Designing a minibinder against TerB

How can a small protein cover a surface that is both oily and charged? This site on the tellurite resistance protein TerB, from Flavobacteriaceae, is mostly helical, with leucines, isoleucines and aromatic rings lying among arginines, lysines and acids. A binder must shield the hydrocarbon without stranding the charges. Every structure here is computed, and every verdict on binding comes from a prediction rather than a measurement.

The target sequence is: MKNNHKNWTKEELKIYILLACAKADDEISPEEIEVIQLKSPHELFEKIYDEFKEDKKKKRLKKIESAIRFHRYGAIELIELRNDIFKVYMADNLICKKEKYLDNILNNIIY

The 71-residue starting binder, our first lead, is: DLAEILIKFFRVMFDGDEDDVREALEELLSNYGFDEEEAKKILEHVDENNYILVLLQLLDRILRYELRREQ

Folding the sequences together gives this model.
């Protein structure tokens, strides 16, 4: 059966998630590729990227939701994933004055 | 349950508009120890240009809270 996302390892799922965050429908910049590939074998990246490019936006979210439910995550693993997502987001965006202000507010509440 | 928290965040990040984001943020803020005034301050600053940053920062706090519970 062809239910590839249900058989993904955590690493394969992470690559797919990072591609979705980078909006790889538009060409991925070299900086975004570097972030995503930093801890991935090139062959694994190419496999997942080929599948990602064929999926429509709505299908991508459904695959991510389904695949997440096949794994058990600890909090440390998810903090690391969140940090990788943050790096991809920052590679694609410039920090503006308003975002710095918001970050400062959140830091005061969190810490 | 961490899987469901993560799924909720991805639904908002990938498929939400600003109103959906605000609703999801209100729910997360109420469930994870933010008082009403703190939640109001955060929500007042959310817009279409920064909500992903807000979500990522909230996710970090939620996950660190859950980490402390796992210990």
């Amino acid at each position: 059966m062809k239910n590839n996302h249900k058989n993904w390892t955590k690493e394969e799922l992470k690559i797919y998630i990072l591609l979705a965050c980078a909006k790889a429908d538009d060409e991925i910049s070299p900086e975004e590729i570097e972030v995503i590939q930093l801890k991935s074998p090139h062959e694994l990246f190419e496999k997942i990227y080929d599948e990602f490019k064929e999926d429509k936006k709505k299908k991508r979210l459904k695959k991510i939701e389904s695949a997440i439910r096949f794994h058990r995550y600890g909090a440390i693993e998810l903090i690391e994933l969140r940090n990788d997502i943050f790096k991809v987001y920052m590679a694609d965006n410039l920090i503006c004055k308003k975002e710095k202000y918001l970050d400062n507010i959140l830091n005061n509440i969190i810490y | 349950d961490l899987a469901e928290i993560l799924i909720k965040f991805f639904r908002v990040m990938f498929d939400g508009d600003e109103d959906d984001v605000r609703e999801a943020l209100e729910e997360l803020l109420s469930n994870y120890g933010f008082d009403e005034e703190e939640a109001k301050k955060i929500l007042e600053h959310v817009d279409e240009n920064n909500y992903i940053l807000v979500l990522l920062q909230l996710l970090d706090r939620i996950l660190r809270y859950e980490l402390r519970r796992e210990q």

Problem: Do the binder edits F10→M, M13→Q, L56→N and R61→K improve complementarity with the target?

Solution: No, predicted binding worsens greatly. M10 loses the ring's contacts with target I68 and I85, and Q13 merely grazes target C21. N56 still hydrogen-bonds to target R82 but abandons I85, F86 and Y89. Lost nonpolar contact probably outweighs the new hydrogen bond from K61 to target N107.

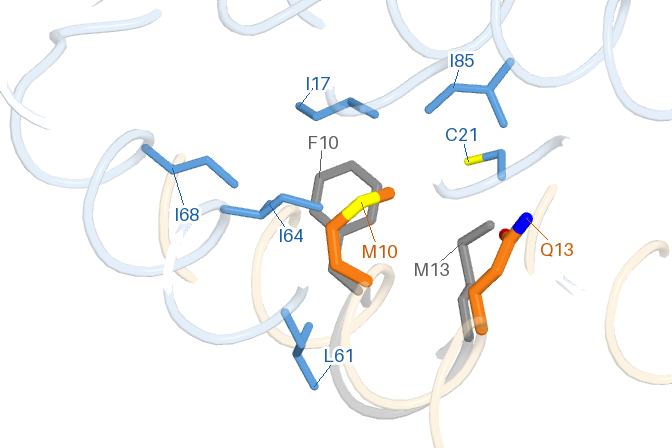
F10→M and M13→Q near target I17, C21, I68 and I85, with old side chains gray, new ones orange and target residues blue. Here and below, any dashes link polar atoms that lie close in one sampled model; the text goes by what most predictions agree on, which may be fewer bonds.

Problem: Which is predicted to bind more tightly, the current lead or its H45→S, R61→I, L67→A mutant?

Solution: The lead, by far. H45 rests on target L102 and I105, R61 on target I110, and L67 on target A75 and I76. None of the replacements holds these contacts, and the binder shifts position.

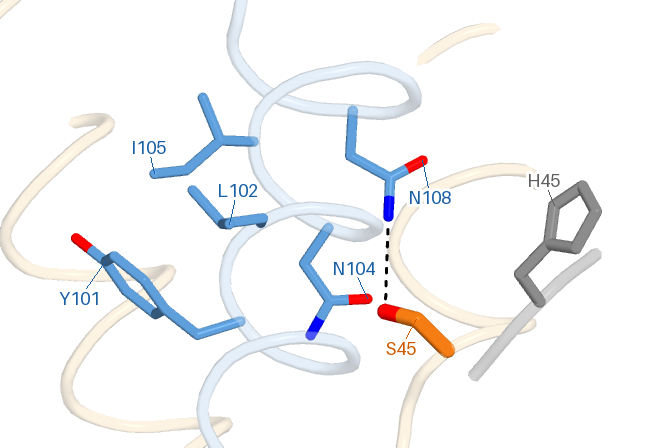
H45→S beside target L102, N104 and I105.

Problem: In what direction, if any, would M13→Y, I52→R, R64→V and E66→A move binding?

Solution: Upward, in the prediction. Where methionine made only glancing contact, Y13 settles against target C21 and A24. I52 lay against target Y89, whereas R52 hydrogen-bonds to the backbone of target A24 and forms a salt bridge with D25. V64 trades target I79 for Y111, and position 66 stays peripheral. The ring and the charge pair plausibly help, though neither is tested alone. All four edits pass into the current lead.

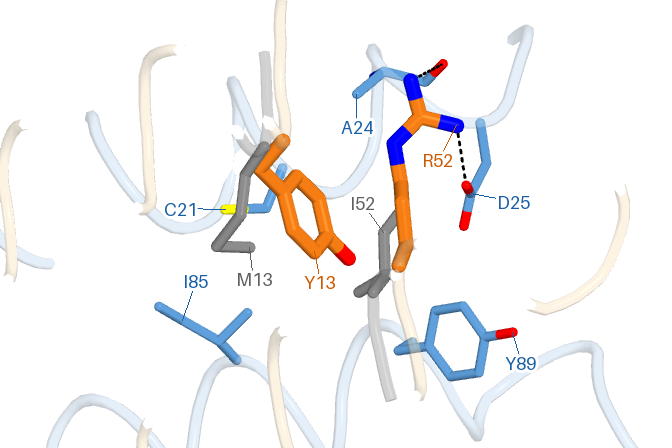
M13→Y and I52→R near target C21, A24, D25 and Y89.

Problem: Should the Y13→L, D15→W, L59→Y, A66→Y mutant be considered a downgrade?

Solution: Yes, a large predicted downgrade. L13 only brushes target C21 and A24, where the ring sat firmly. W15 gains target K57, K58 and L61, and Y59 hydrogen-bonds to the backbone of target L78, while Y66 finds no lasting partner. The added contacts apparently cannot make up for the losses.

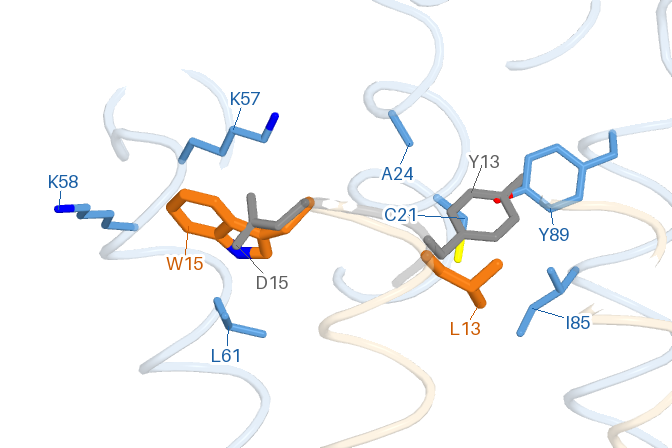
Y13→L and D15→W near target C21, A24, K57, K58 and L61.

Problem: What is the expected affinity change for L2→M, L63→V and L67→A?

Solution: A decrease. M2 adds target Y73 and V63 adds target A75, each keeping its old neighbors. A67, however, gives up target I76 and I79, so uncovering this oily patch is a likely cost.

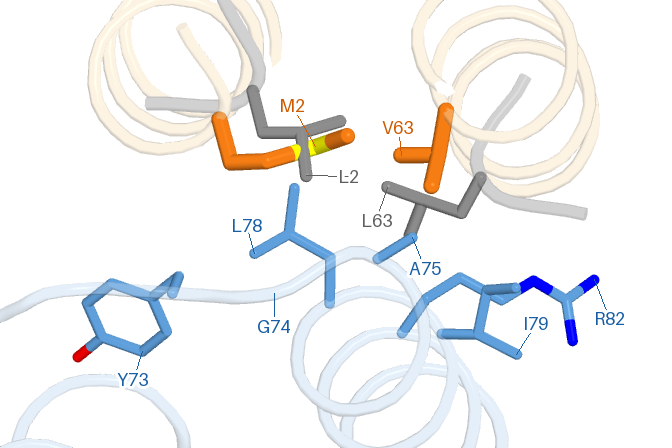
L2→M and L63→V near target Y73, A75, L78 and I79.

Problem: What do I7→F, E38→F, L63→R and L67→F do to the interaction?

Solution: They loosen it sharply in the model. F7 keeps target E65, I68 and R69, but F38 leaves target I109 and F67 loses its hold on the target altogether. R63 brings a charge against target L78 and I79, whose hydrocarbon cannot neutralize it.

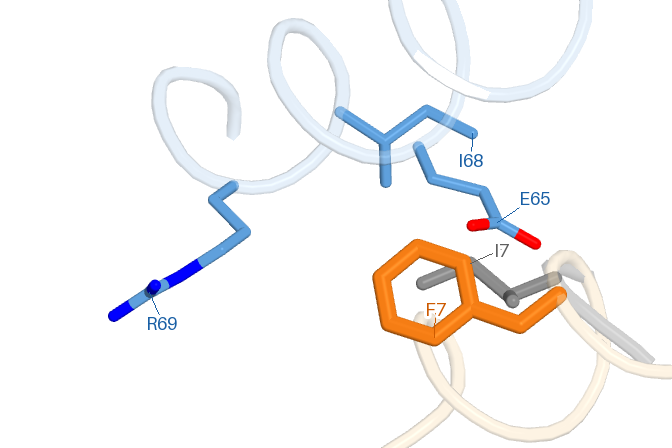
I7→F beside target E65, I68 and R69.

Problem: Do F14→A, L56→Y and Y65→N give a better fit to the target?

Solution: No, predicted binding is much worse. In the lead, F14 covers target A20, C21, L61 and I64, L56 meets target I85, F86 and Y89, and Y65 has no regular partner. The mutant cannot be placed reliably, so a cavity at 14 or crowding at 56 is only a guess.

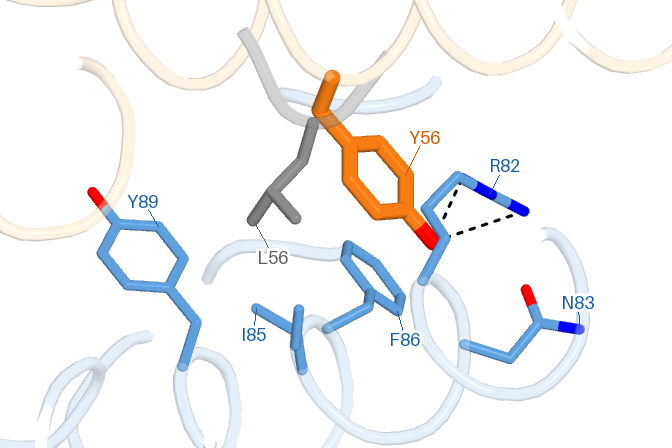
L56→Y near target R82, I85, F86 and Y89.

Problem: Between the current lead and its F10→L, F14→M, D60→E mutant, which should bind more tightly?

Solution: The mutant, according to the prediction. L10 keeps only target I17, and M14 retains target A20, L61 and I64. Neighboring binder residues F9 and Y13 now reach target I85, suggesting that the slimmer side chains let the helix settle differently. E60, one carbon longer than aspartate, gains a salt bridge with target R82. The three edits are carried forward together.

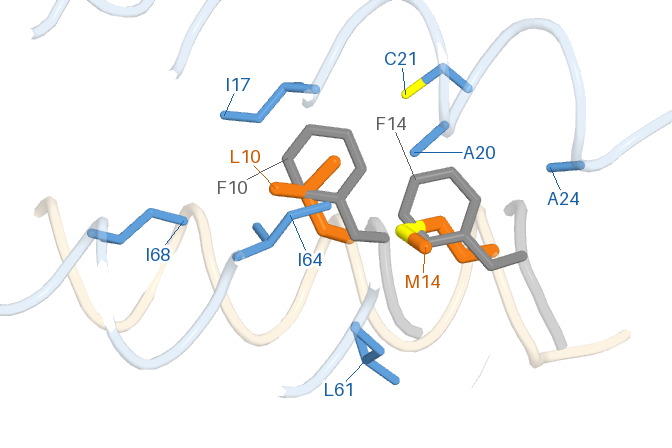
F14→M and F10→L near target I17, A20, L61 and I64.

Problem: Which way, if at all, would A3→N, N50→D and L67→A move binding?

Solution: Downward, as modelled. N3 gains backbone hydrogen bonds with target I68, H71 and Y73. But D50 leaves target L102 and approaches target D25, a like charge, while A67 loosens its contact with target A75 and I76. Repulsion and lost packing may both contribute.

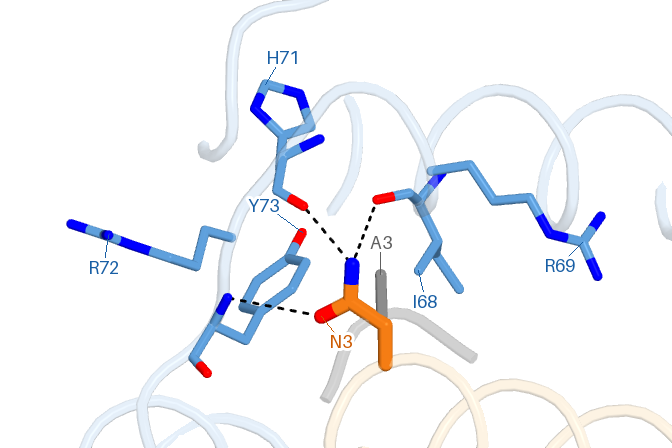
A3→N beside target I68, H71 and Y73.

Problem: Is the Y13→M, I42→V, R52→P, A66→E mutant a step down from the current lead?

Solution: Yes, a steep predicted drop. M13 exchanges target C21, A24 and I85 for Y89. P52 loses the hydrogen bond to target A24 and the salt bridge to D25, and proline may also disturb the helix. V42 keeps target I109, and E66 has no stable contact.

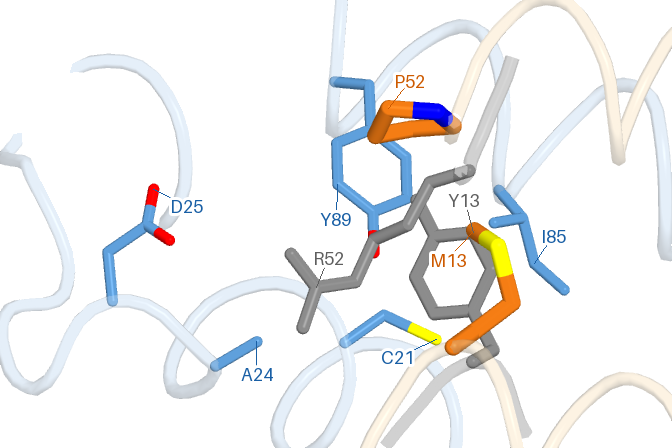
Y13→M and R52→P near target C21, A24, D25 and Y89.

Problem: What affinity change is expected from E4→L, D47→V and V54→I?

Solution: A large decrease. Two acids become hydrocarbons, removing the salt bridges from E4 to target R69 and from D47 to target K98. I54 also moves from target L106 to L102. This mutant alone cannot tell us which change matters.

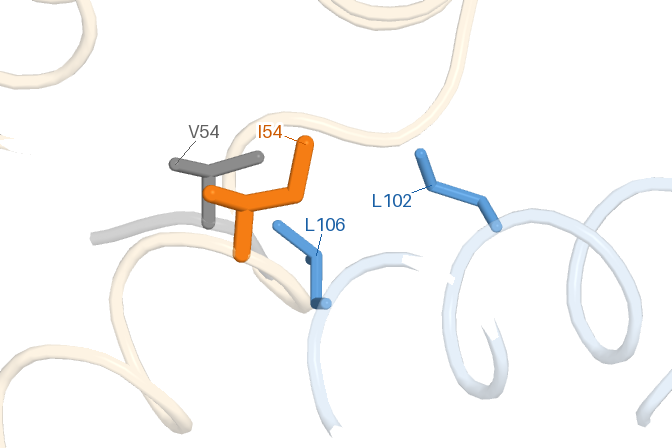
V54→I beside target L102 and L106.

Problem: How do L2→F, E38→F and L63→V affect the interaction?

Solution: They loosen it, the model predicts. F2 adds target Y73 and L78, F38 keeps target I109, and V63 adds target A75. Elsewhere, binder Q57 loses its hydrogen bond to target N107 and binder L67 loses target I76. Contacts at the edited sites do not explain the decline.

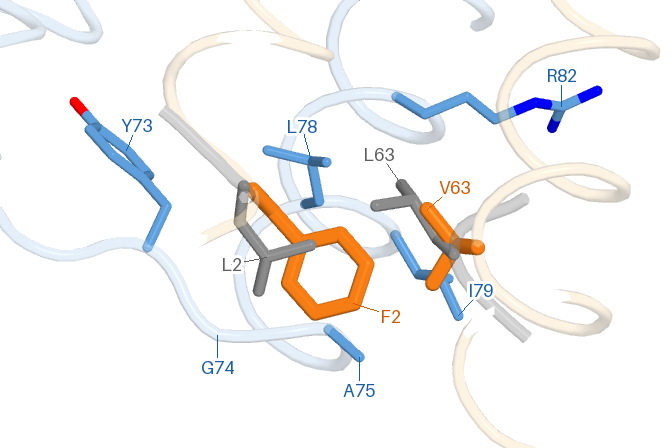
L2→F and L63→V near target Y73, A75, L78 and I79.

Problem: Do E4→L, E38→L and K41→R improve complementarity?

Solution: No, predicted binding is about unchanged, and the lead stays. L38 adds target I105 alongside I109, while R41 lets go of I109. L4 again forfeits the bridge to target R69. That bridge thus looks dispensable, which points toward D47→V or V54→I in the earlier mutant carrying E4→L.

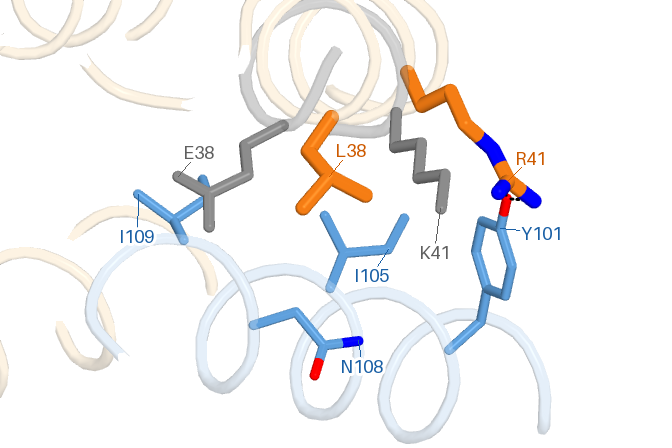
E38→L and K41→R near target Y101, I105 and I109, with the old binder overlaid on the new pose.

Problem: Set the K41→E, Q57→K, E60→G mutant beside the current lead: which is the tighter predicted binder?

Solution: The lead. K57 forms salt bridges with target E99 and D103, replacing hydrogen bonds to D103 and N107. Meanwhile E41 leaves target I109, and G60 has no side chain to lay against target R82. Glycine may also weaken the helix.

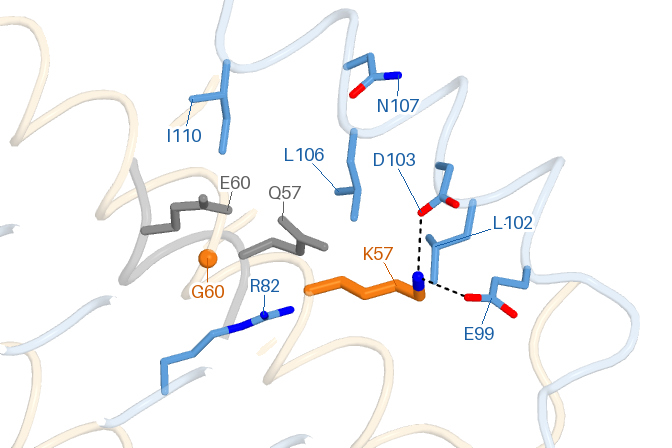
Q57→K and E60→G near target R82, E99, D103 and N107.

Problem: Where would Y13→M, E38→Q, H45→S and E60→G take binding?

Solution: Far downward in the prediction. M13 again leaves target C21, A24 and I85 for Y89, S45 scarcely reaches target L102, and G60 loses the bridge to target R82. The hydrogen bond that Q38 gains with the backbone of target I110 seems little compensation.

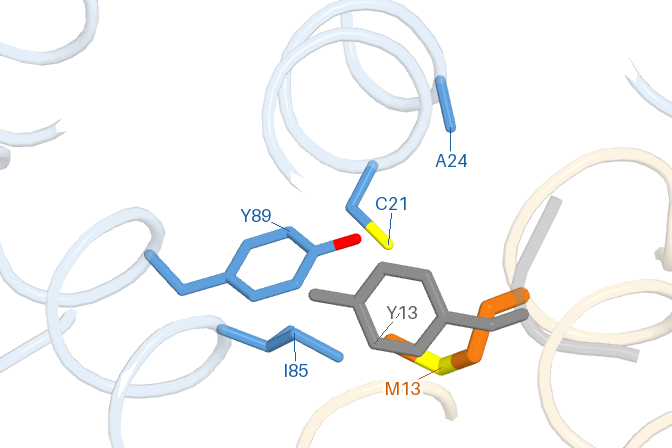
Y13→M near target C21, A24, I85 and Y89.

Problem: Would the L6→W, I7→S, Y13→W, M14→Y mutant count as a downgrade?

Solution: Yes, a severe predicted one. W13 and Y14 gain hydrogen bonds to target C21 and R60, respectively, but W13 loses target A24 and Y14 loses target I64. W6 leaves target I68, and S7 keeps little of isoleucine's contact. Three larger side chains on one helix may overfill the interface.

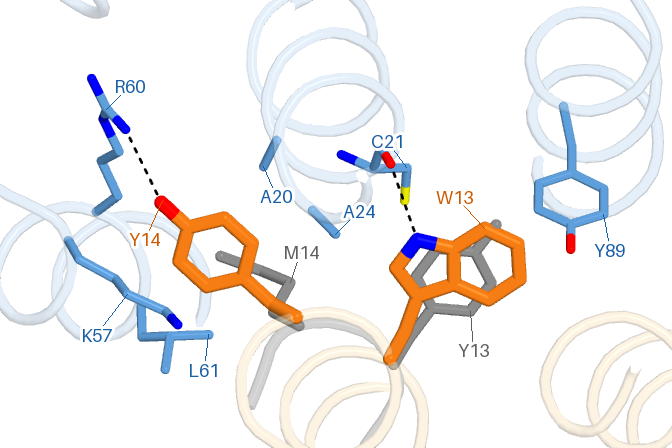
M14→Y and Y13→W near target A20, C21, A24 and R60.

Problem: What is the expected change in affinity with A3→Y, E38→Y, E60→Q and L67→Y?

Solution: None to speak of, so the lead is kept. Y3 gains backbone hydrogen bonds with target H71 and Y73, and Y38 adds target L106. Y67 retains only target I76, and Q60 stays against target R82 without a salt bridge. Gains and losses may cancel.

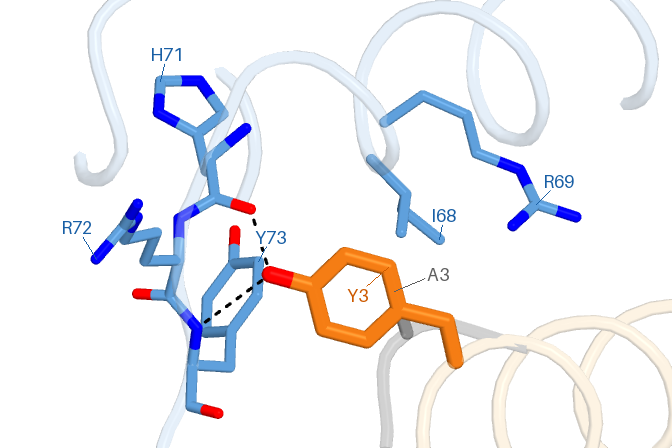
A3→Y beside target I68, H71 and Y73.

The best design overall carries F10→L, M13→Y, F14→M, I52→R, D60→E, R64→V and E66→A. It is predicted to bind better than the start, with a confidently modelled interface.

Its sequence is: DLAEILIKFLRVYMDGDEDDVREALEELLSNYGFDEEEAKKILEHVDENNYRLVLLQLLERILVYALRREQ

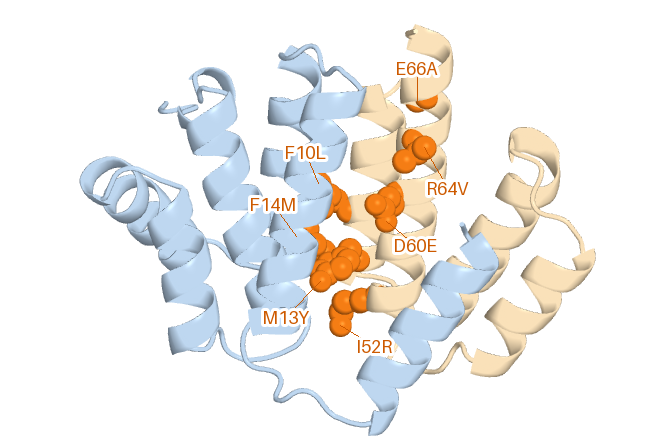
The final complex, with the target pale blue, the binder pale orange and side chains that differ from the start shown as orange spheres.

What does this target want? Because the edits come in groups, each preference is an inference. On the binder's first helix, the predictions favor leucine at 10 and methionine at 14 against target I17, A20, L61 and I64, with tyrosine at 13 covering target C21, A24 and I85. On the fourth helix, they favor leucine at 56 against target I85, F86 and Y89, and leucines at 63 and 67 along the target's A75 to I79 stretch.

Around this oily core, the predictions favor arginine at binder position 52 for target D25, histidine at 45 against target L102, and perhaps aspartate at 47 for target K98. Glutamate suits position 60 beside target R82, although glutamine appears tolerable, and the acids at 4 and 38 look replaceable. They disfavor trimming contact residues to alanine, serine or glycine, placing charge against hydrocarbon or a like charge, and crowding the first helix with large rings.